Mutations in a minibinder against ribosomal protein eL18

The target is large ribosomal subunit protein eL18 from an unclassified Candidatus Bathyarchaeota: MRSKTTNPELIDVLKTLIRTANEEDAAIWDALADKLRKSKHTRVSVNISRINRCSTEDETVVVPGKVLGSGVLTHPVNVAALAFSRQAREKVVVAGGKCLTIQALIDANPEGSGIKIVG

The starting design is a helical minibinder of 92 residues: HNEEAEAFAASGLSPAEWAEVMRIRSILMGIYGIVIREKRATSSPRKRRRLTRQIDRLADLIEIAEAGDREKLPIELEQAAKEFAEDEAEDQ

Co-folded model of the target and the binder:
Amino acid sequence: MRSKTTNPELIDVLKTLIRTANEEDAAIWDALADKLRKSKHTRVSVNISRINRCSTEDETVVVPGKVLGSGVLTHPVNVAALAFSRQAREKVVVAGGKCLTIQALIDANPEGSGIKIVG
Amino acid sequence: HNEEAEAFAASGLSPAEWAEVMRIRSILMGIYGIVIREKRATSSPRKRRRLTRQIDRLADLIEIAEAGDREKLPIELEQAAKEFAEDEAEDQ
Repeated sequence: MRSKTTNPELIDVLKTLIRTANEEDAAIWDALADKLRKSKHTRVSVNISRINRCSTEDETVVVPGKVLGSGVLTHPVNVAALAFSRQAREKVVVAGGKCLTIQALIDANPEGSGIKIVG
Repeated sequence: HNEEAEAFAASGLSPAEWAEVMRIRSILMGIYGIVIREKRATSSPRKRRRLTRQIDRLADLIEIAEAGDREKLPIELEQAAKEFAEDEAEDQ
């Protein structure tokens, strides 16, 4: 499926982000929502190499778009995004991290503690 | 799939040449995963530094393979194999 995120799915994610930001007083979800709205027309993509440079072992990062497979992770990182290429998913898992939907990230960490936005 | 098709098209390799390079890349990914897991399991700083060097070397090899560089890949593979064998001997 070339389109990993449709307008209805993105709308659902945005609604959850806005609601959770308000309920938890967590500005990170508002910031992520703003970036996702802007990325609608520019199609944000982040390569594994950038995640590797911007993170340390066992950190959790969220990408407001798609993760692509260029580069290699040299440490485990948990990554949430709208979509992952097949290579990106492979590299995150082999390095010992997890691939998450943004919804799963919010469910696991509604306060947004320790989460870094890359992109 | 989208990334692989674009990389293949840009590589200038035949389908058979590309398949060979991708097989090597797959083996490297497997070894890389083993070494990362070994690094996570050890508390020895000396062993962690050695495994970090090996992970960095494997990352370079994987990128060479993904670029389809059939000239550089066998040279760098041979050199890395020697380095890893020496590392294992020193770990005694």

The site on the target combines a mostly loop segment from Leu68 to Pro76 with a helix from Arg86 to Ala95. Target Val72, Leu73, Val94 and Ala95 provide nonpolar surface, while Glu57, Asp58, Arg86, Glu90 and Lys91 provide charges. The binder meets this site with its first three helices. All structures and binding effects described here are computed rather than measured.

Candidate 1. M29W is expected to weaken binding greatly. In the starting design, Met29 on binder helix 2 rests against Glu90, Lys91 and Val94 of the target helix. With tryptophan there, the complex cannot be modelled reliably, so no new contacts can be described. A rigid double ring probably cannot fit a space that suits the slender, flexible methionine. The starting design is kept.

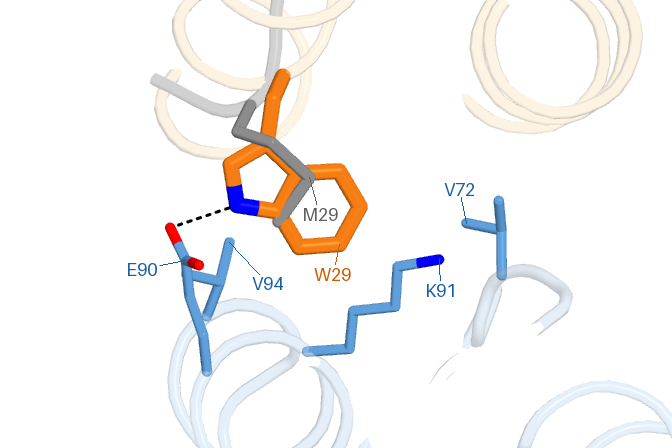
Binder mutation M29W, with the old side chain in gray, the new one in orange, and target Val72, Glu90, Lys91 and Val94 in blue. Throughout, dashed lines are the polar contacts of just the one model drawn; the discussion ignores those that don't recur across predictions.

Candidate 2. A59H is evaluated next. This binder is predicted to bind far more weakly than the starting design. Ala59 on binder helix 3 sits against target Val72, and histidine touches both Val72 and Gly71. The added contact brings no net benefit, which suggests that the helix lies too close to the target loop here to accept a bulky, polar ring. Alanine stays.

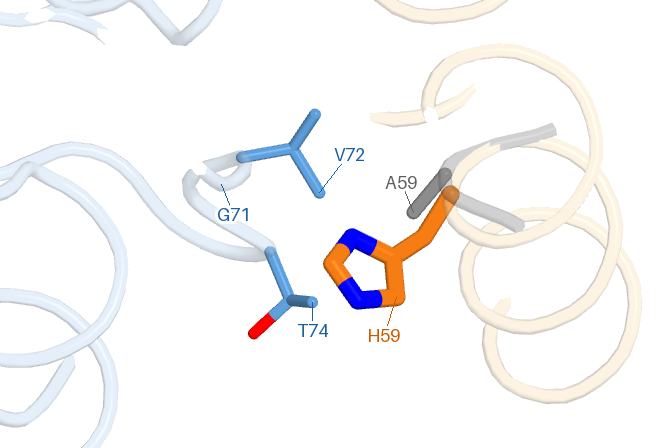
Binder mutation A59H beside target Gly71, Val72 and Thr74.

Candidate 3. With I36V, predicted binding goes down. Ile36 on binder helix 2 contacts target Ala95, and valine keeps the same partner, so the contacts alone do not explain the loss. Valine is one carbon smaller and may fill the space against this nonpolar residue less completely. The mutation is dropped.

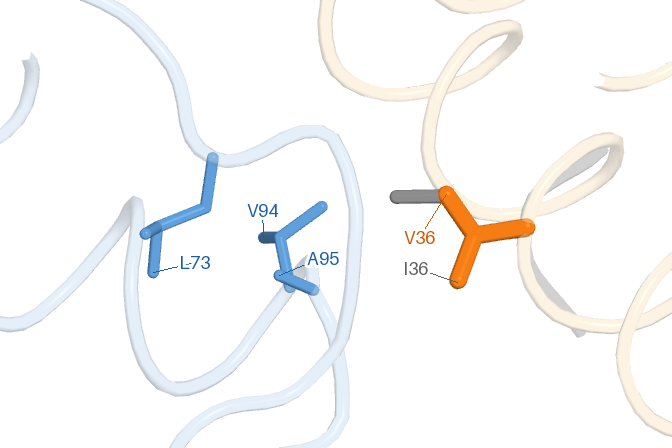
Binder mutation I36V with target Leu73, Val94 and Ala95.

Candidate 4. The prediction for I36Q is that it weakens binding. Glutamine preserves the contact with target Ala95 and adds a hydrogen bond to the backbone of target Leu73. An amide must give up bonds to water as it enters an interface, and the new bond may not repay that cost. Together with the valine result, this suggests that both the size and the nonpolar character of isoleucine matter. Ile36 is retained.

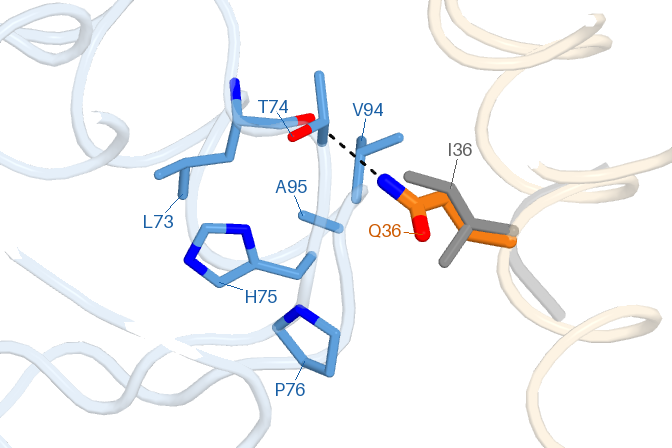
Binder mutation I36Q with target Leu73 through Pro76, Val94 and Ala95.

Candidate 5. This candidate carries E4L, and its computed binding is about as strong as that of the starting design. Glu4 on binder helix 1 forms a salt bridge with target Arg86, whereas leucine lies against the neighbouring Gln87. The new packing may offset the lost charge pair, or neither may contribute much. The mutation is not carried forward.

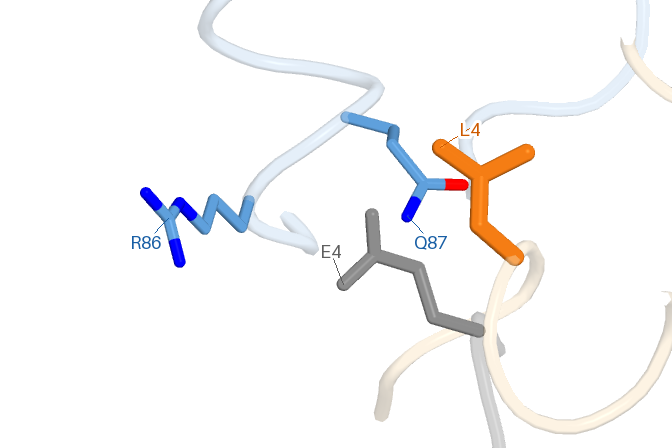
Binder mutation E4L next to target Arg86 and Gln87.

Candidate 6. With E3R, modelled binding falls. Glu3 on binder helix 1 nestles against target Leu68 and Ser85, and forms hydrogen bonds with Ser85 and the backbone of Gly69. Arginine gives up these interactions and touches target Ser70 instead. The likely reason is that this spot suits a hydrogen bond acceptor such as a carboxylate, while arginine is a longer side chain that donates. Glu3 remains.

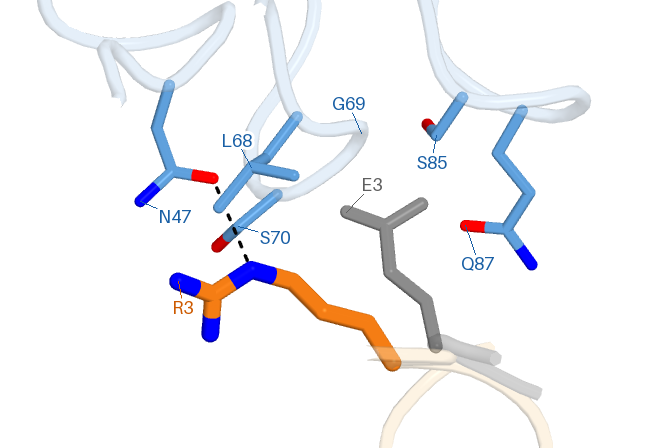
Binder mutation E3R among target residues including Leu68, Gly69, Ser70 and Ser85.

Candidate 7. E38M is expected to leave binding essentially unchanged. Position 38 is on binder helix 2, but neither glutamate nor methionine makes a lasting contact with the target. Replacing a charge with a nonpolar side chain plausibly matters little when neither takes part in the interface. The starting design is still the best design so far.

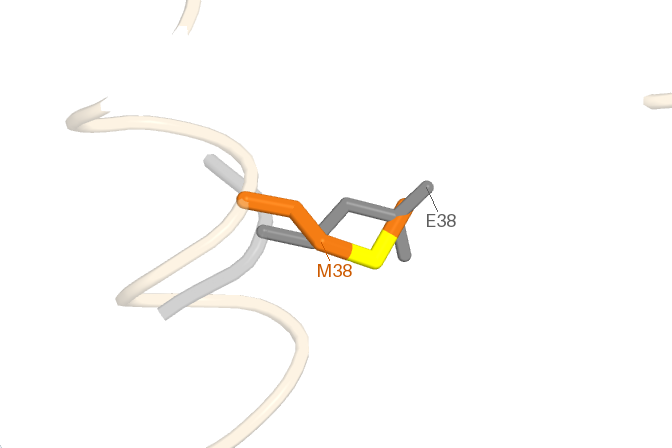
Binder mutation E38M, with no target residue near enough to be drawn.

Candidate 8. Evaluation of E66Q gives a binder predicted to bind more weakly than the best design so far. Glu66 on binder helix 3 forms a salt bridge with target Lys91, which becomes a hydrogen bond with the neutral glutamine. Elsewhere, binder Glu63 gains a hydrogen bond to the backbone of target Gly71, and binder Tyr32 loses contact with target Val72. The new bonds apparently do not make up for the lost charge pair and packing. The mutation is set aside.

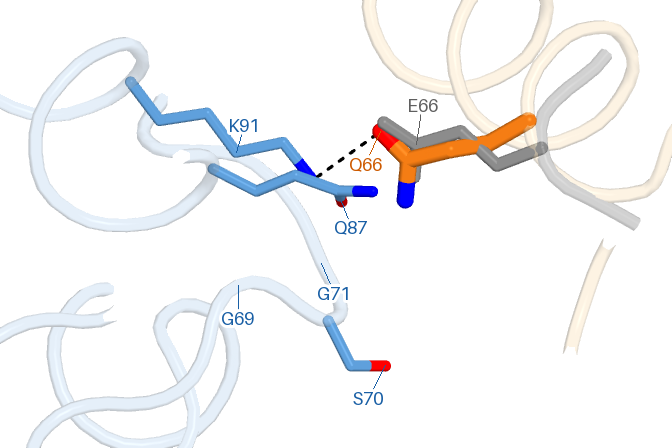
Binder mutation E66Q with target Gly69, Ser70, Gly71, Gln87 and Lys91.

Candidate 9. With H1N, predicted binding stays about level. His1, in the loop at the binder's amino terminus, only grazes target Arg86, and asparagine has no persistent partner on the target. So marginal a contact seems to cost little when removed. The design is left as it is.

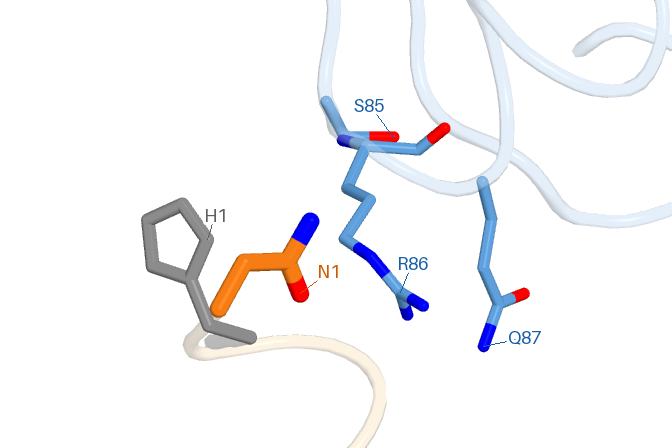
Binder mutation H1N near target Ser85, Arg86 and Gln87.

Candidate 10. The prediction for D56H is that it strengthens binding. Asp56 on binder helix 3 scarcely reaches target Thr74, whereas histidine settles against it, joining binder Ile55 on the same residue. The ring probably offers the threonine a broader surface, and a largely neutral side chain is easier to shield from water than a carboxylate. D56H is carried forward, and this candidate becomes the best design so far.

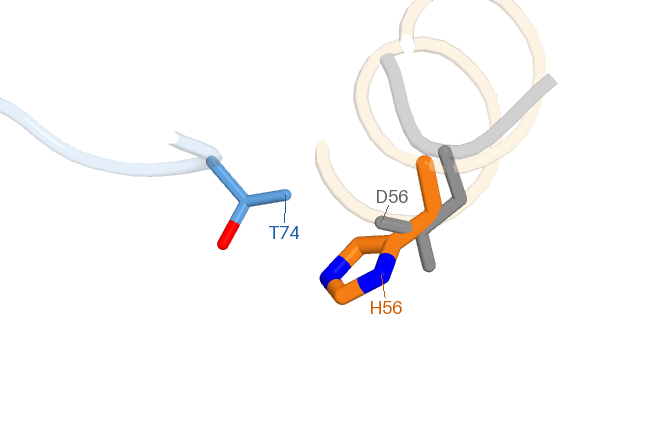
Binder mutation D56H beside target Thr74.

Candidate 11. M29S is tested on the D56H design. This binder is predicted to bind far more weakly than the best design so far. No dependable arrangement of the complex emerges with serine, which is probably too short and polar to replace the methionine's contacts with target Glu90, Lys91 and Val94. Since both a much larger and a much smaller residue fare badly, the position appears to need a close fit. Met29 is kept.

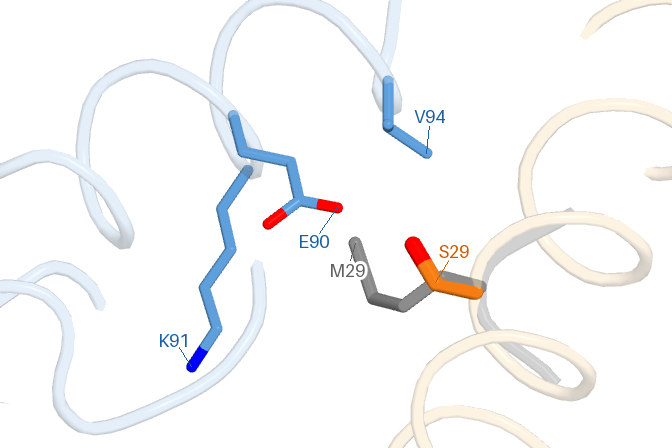
Binder mutation M29S with target Glu90, Lys91 and Val94.

Candidate 12. With Y32T, computed binding goes up. Tyr32 on binder helix 2 lies against target Val72, Leu73 and Val94 and forms a hydrogen bond to the Leu73 backbone, while threonine makes no consistent contact with the target. Farther along the helix, however, binder Ile36 gains contact with target Thr74, and binder Arg40 gains a salt bridge with target Glu57. One interpretation is that the tyrosine ring, despite its own interactions, keeps the rest of the helix from seating well. Y32T joins D56H in the best design so far.

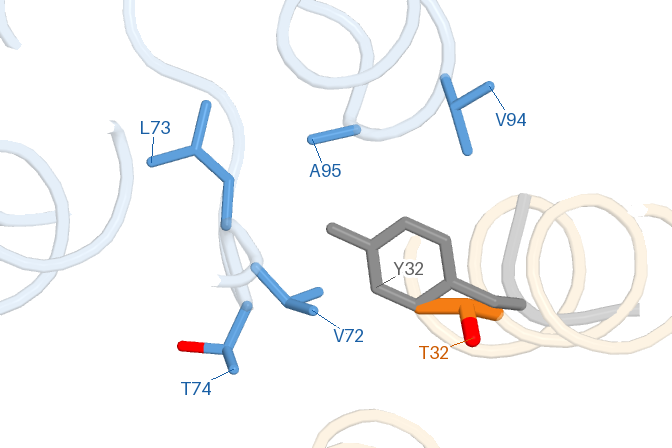
Binder mutation Y32T with target Val72, Leu73, Thr74, Val94 and Ala95.

Candidate 13. R25K is expected to weaken binding. Arg25 on binder helix 2 forms a salt bridge with target Glu90, although it also lies near the like charge of target Lys91. Lysine leaves both and forms a hydrogen bond with target Gln87. Positive charge alone thus seems insufficient, and the pairing with Glu90 may depend on arginine's longer reach and broad guanidinium group. Arginine is retained.

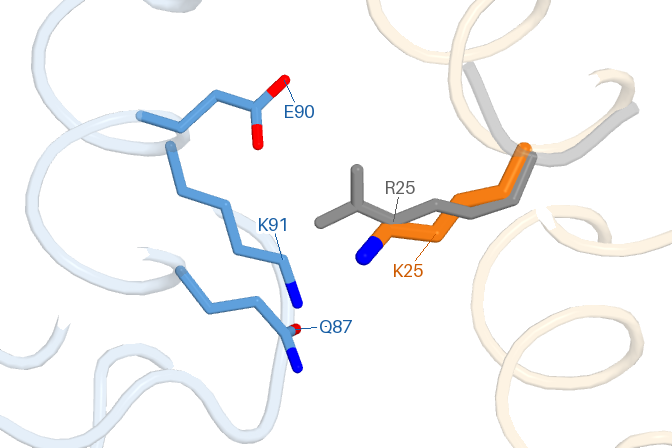
Binder mutation R25K near target Gln87, Glu90 and Lys91.

Candidate 14. This candidate adds E86A and is predicted to bind about as strongly as the best design so far. Position 86 is on binder helix 4, and neither glutamate nor alanine engages the target in a sustained way. Shortening the side chain presumably takes nothing from the interface. The mutation is not adopted.

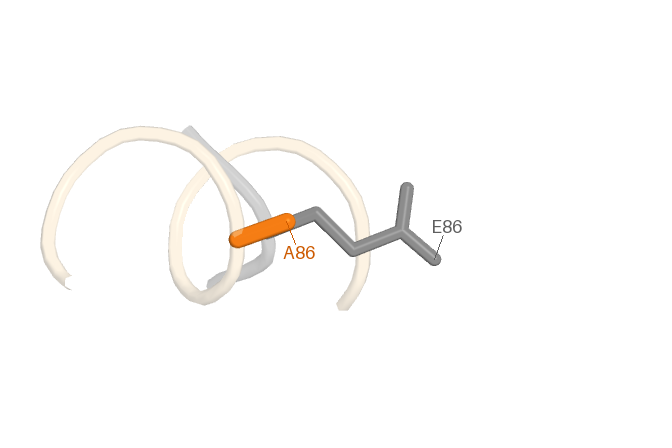
Binder mutation E86A, with no target residue close enough to appear.

Candidate 15. With E66W, modelled binding holds roughly steady. The salt bridge to target Lys91 disappears, and tryptophan leans on target Gln87. Contacts from binder helix 1 also change: Glu3 leaves target Leu68 and Gly69 to pack and form hydrogen bonds with Gln87, while Glu4 loses its contact with that residue. The new interactions may compensate for the lost charge pair in a way that those seen with glutamine do not. With no net gain, Glu66 stays.

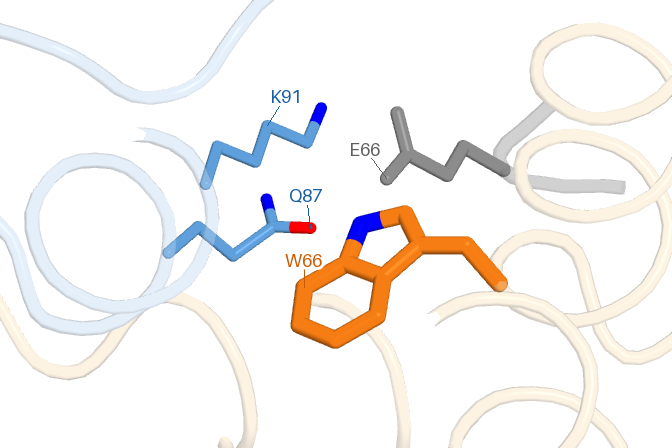
Binder mutation E66W with target Gln87 and Lys91.

Candidate 16. The prediction for I62F is that it weakens binding greatly. Ile62 on binder helix 3 contacts target Val72, and phenylalanine reaches both Val72 and Lys91. At the same time, binder Arg25 exchanges its salt bridge with target Glu90 for a hydrogen bond to target Gln87, and binder Glu4 loses contact with Gln87. The larger ring probably crowds the interface and displaces these partners. The same exchange at position 25 accompanies the predicted loss with R25K, though its share of the effect here is unknown. The mutation is discarded.

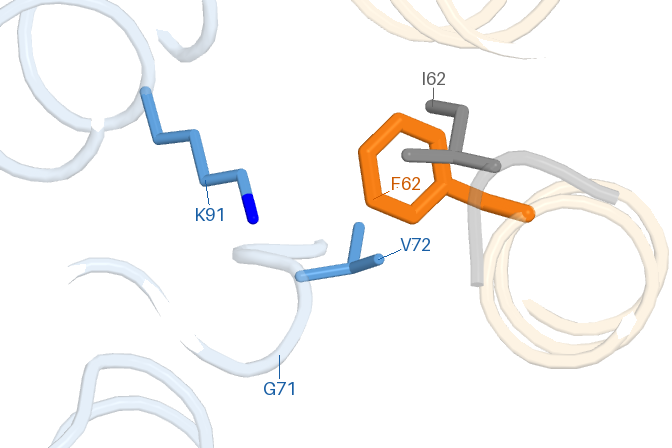
Binder mutation I62F beside target Gly71, Val72 and Lys91.

The best design overall is candidate 12, which carries Y32T and D56H: HNEEAEAFAASGLSPAEWAEVMRIRSILMGITGIVIREKRATSSPRKRRRLTRQIHRLADLIEIAEAGDREKLPIELEQAAKEFAEDEAEDQ

Its interface is modelled with confidence, and it is predicted to bind far more strongly than the starting design.

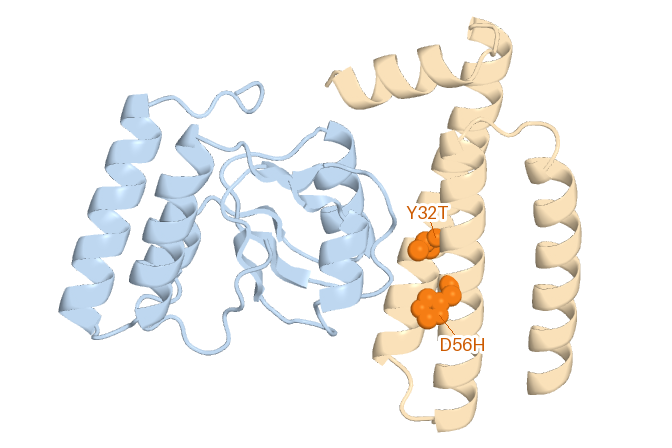
The whole final complex, with the target in pale blue, the binder in pale orange, and the side chains changed by Y32T and D56H as orange spheres.

Against this target, the predictions favor closely fitted nonpolar side chains on binder helices 2 and 3. Position 29 suits a flexible methionine against target Glu90, Lys91 and Val94, and position 36 suits isoleucine against target Thr74 and Ala95. Facing target Val72, a small alanine at 59 and an aliphatic isoleucine at 62 are preferred to the rings tried. Histidine is favored over aspartate at 56, beside target Thr74. At 32, the smaller threonine is favored over tyrosine, apparently because it lets other residues of the helix engage.

Among the polar positions, the predictions favor glutamate at binder position 3 for hydrogen bonds with target Gly69 and Ser85, and arginine at 25 for the salt bridge with target Glu90. Glutamate at 66 pairs with target Lys91, and tryptophan does about as well through different contacts, whereas glutamine does not. Binder Arg40 and Arg48 meet the target's acidic loop at Glu57 and Asp58, but they are untested, as is Ile55. The mutations tried at positions 1, 4, 38 and 86 make little difference.

The predictions argue most strongly against bulky rings at binder positions 29, 59 and 62 and a small polar residue at 29. They also disfavor a smaller or polar side chain at 36, charge reversal at 3, and lysine in place of arginine at 25.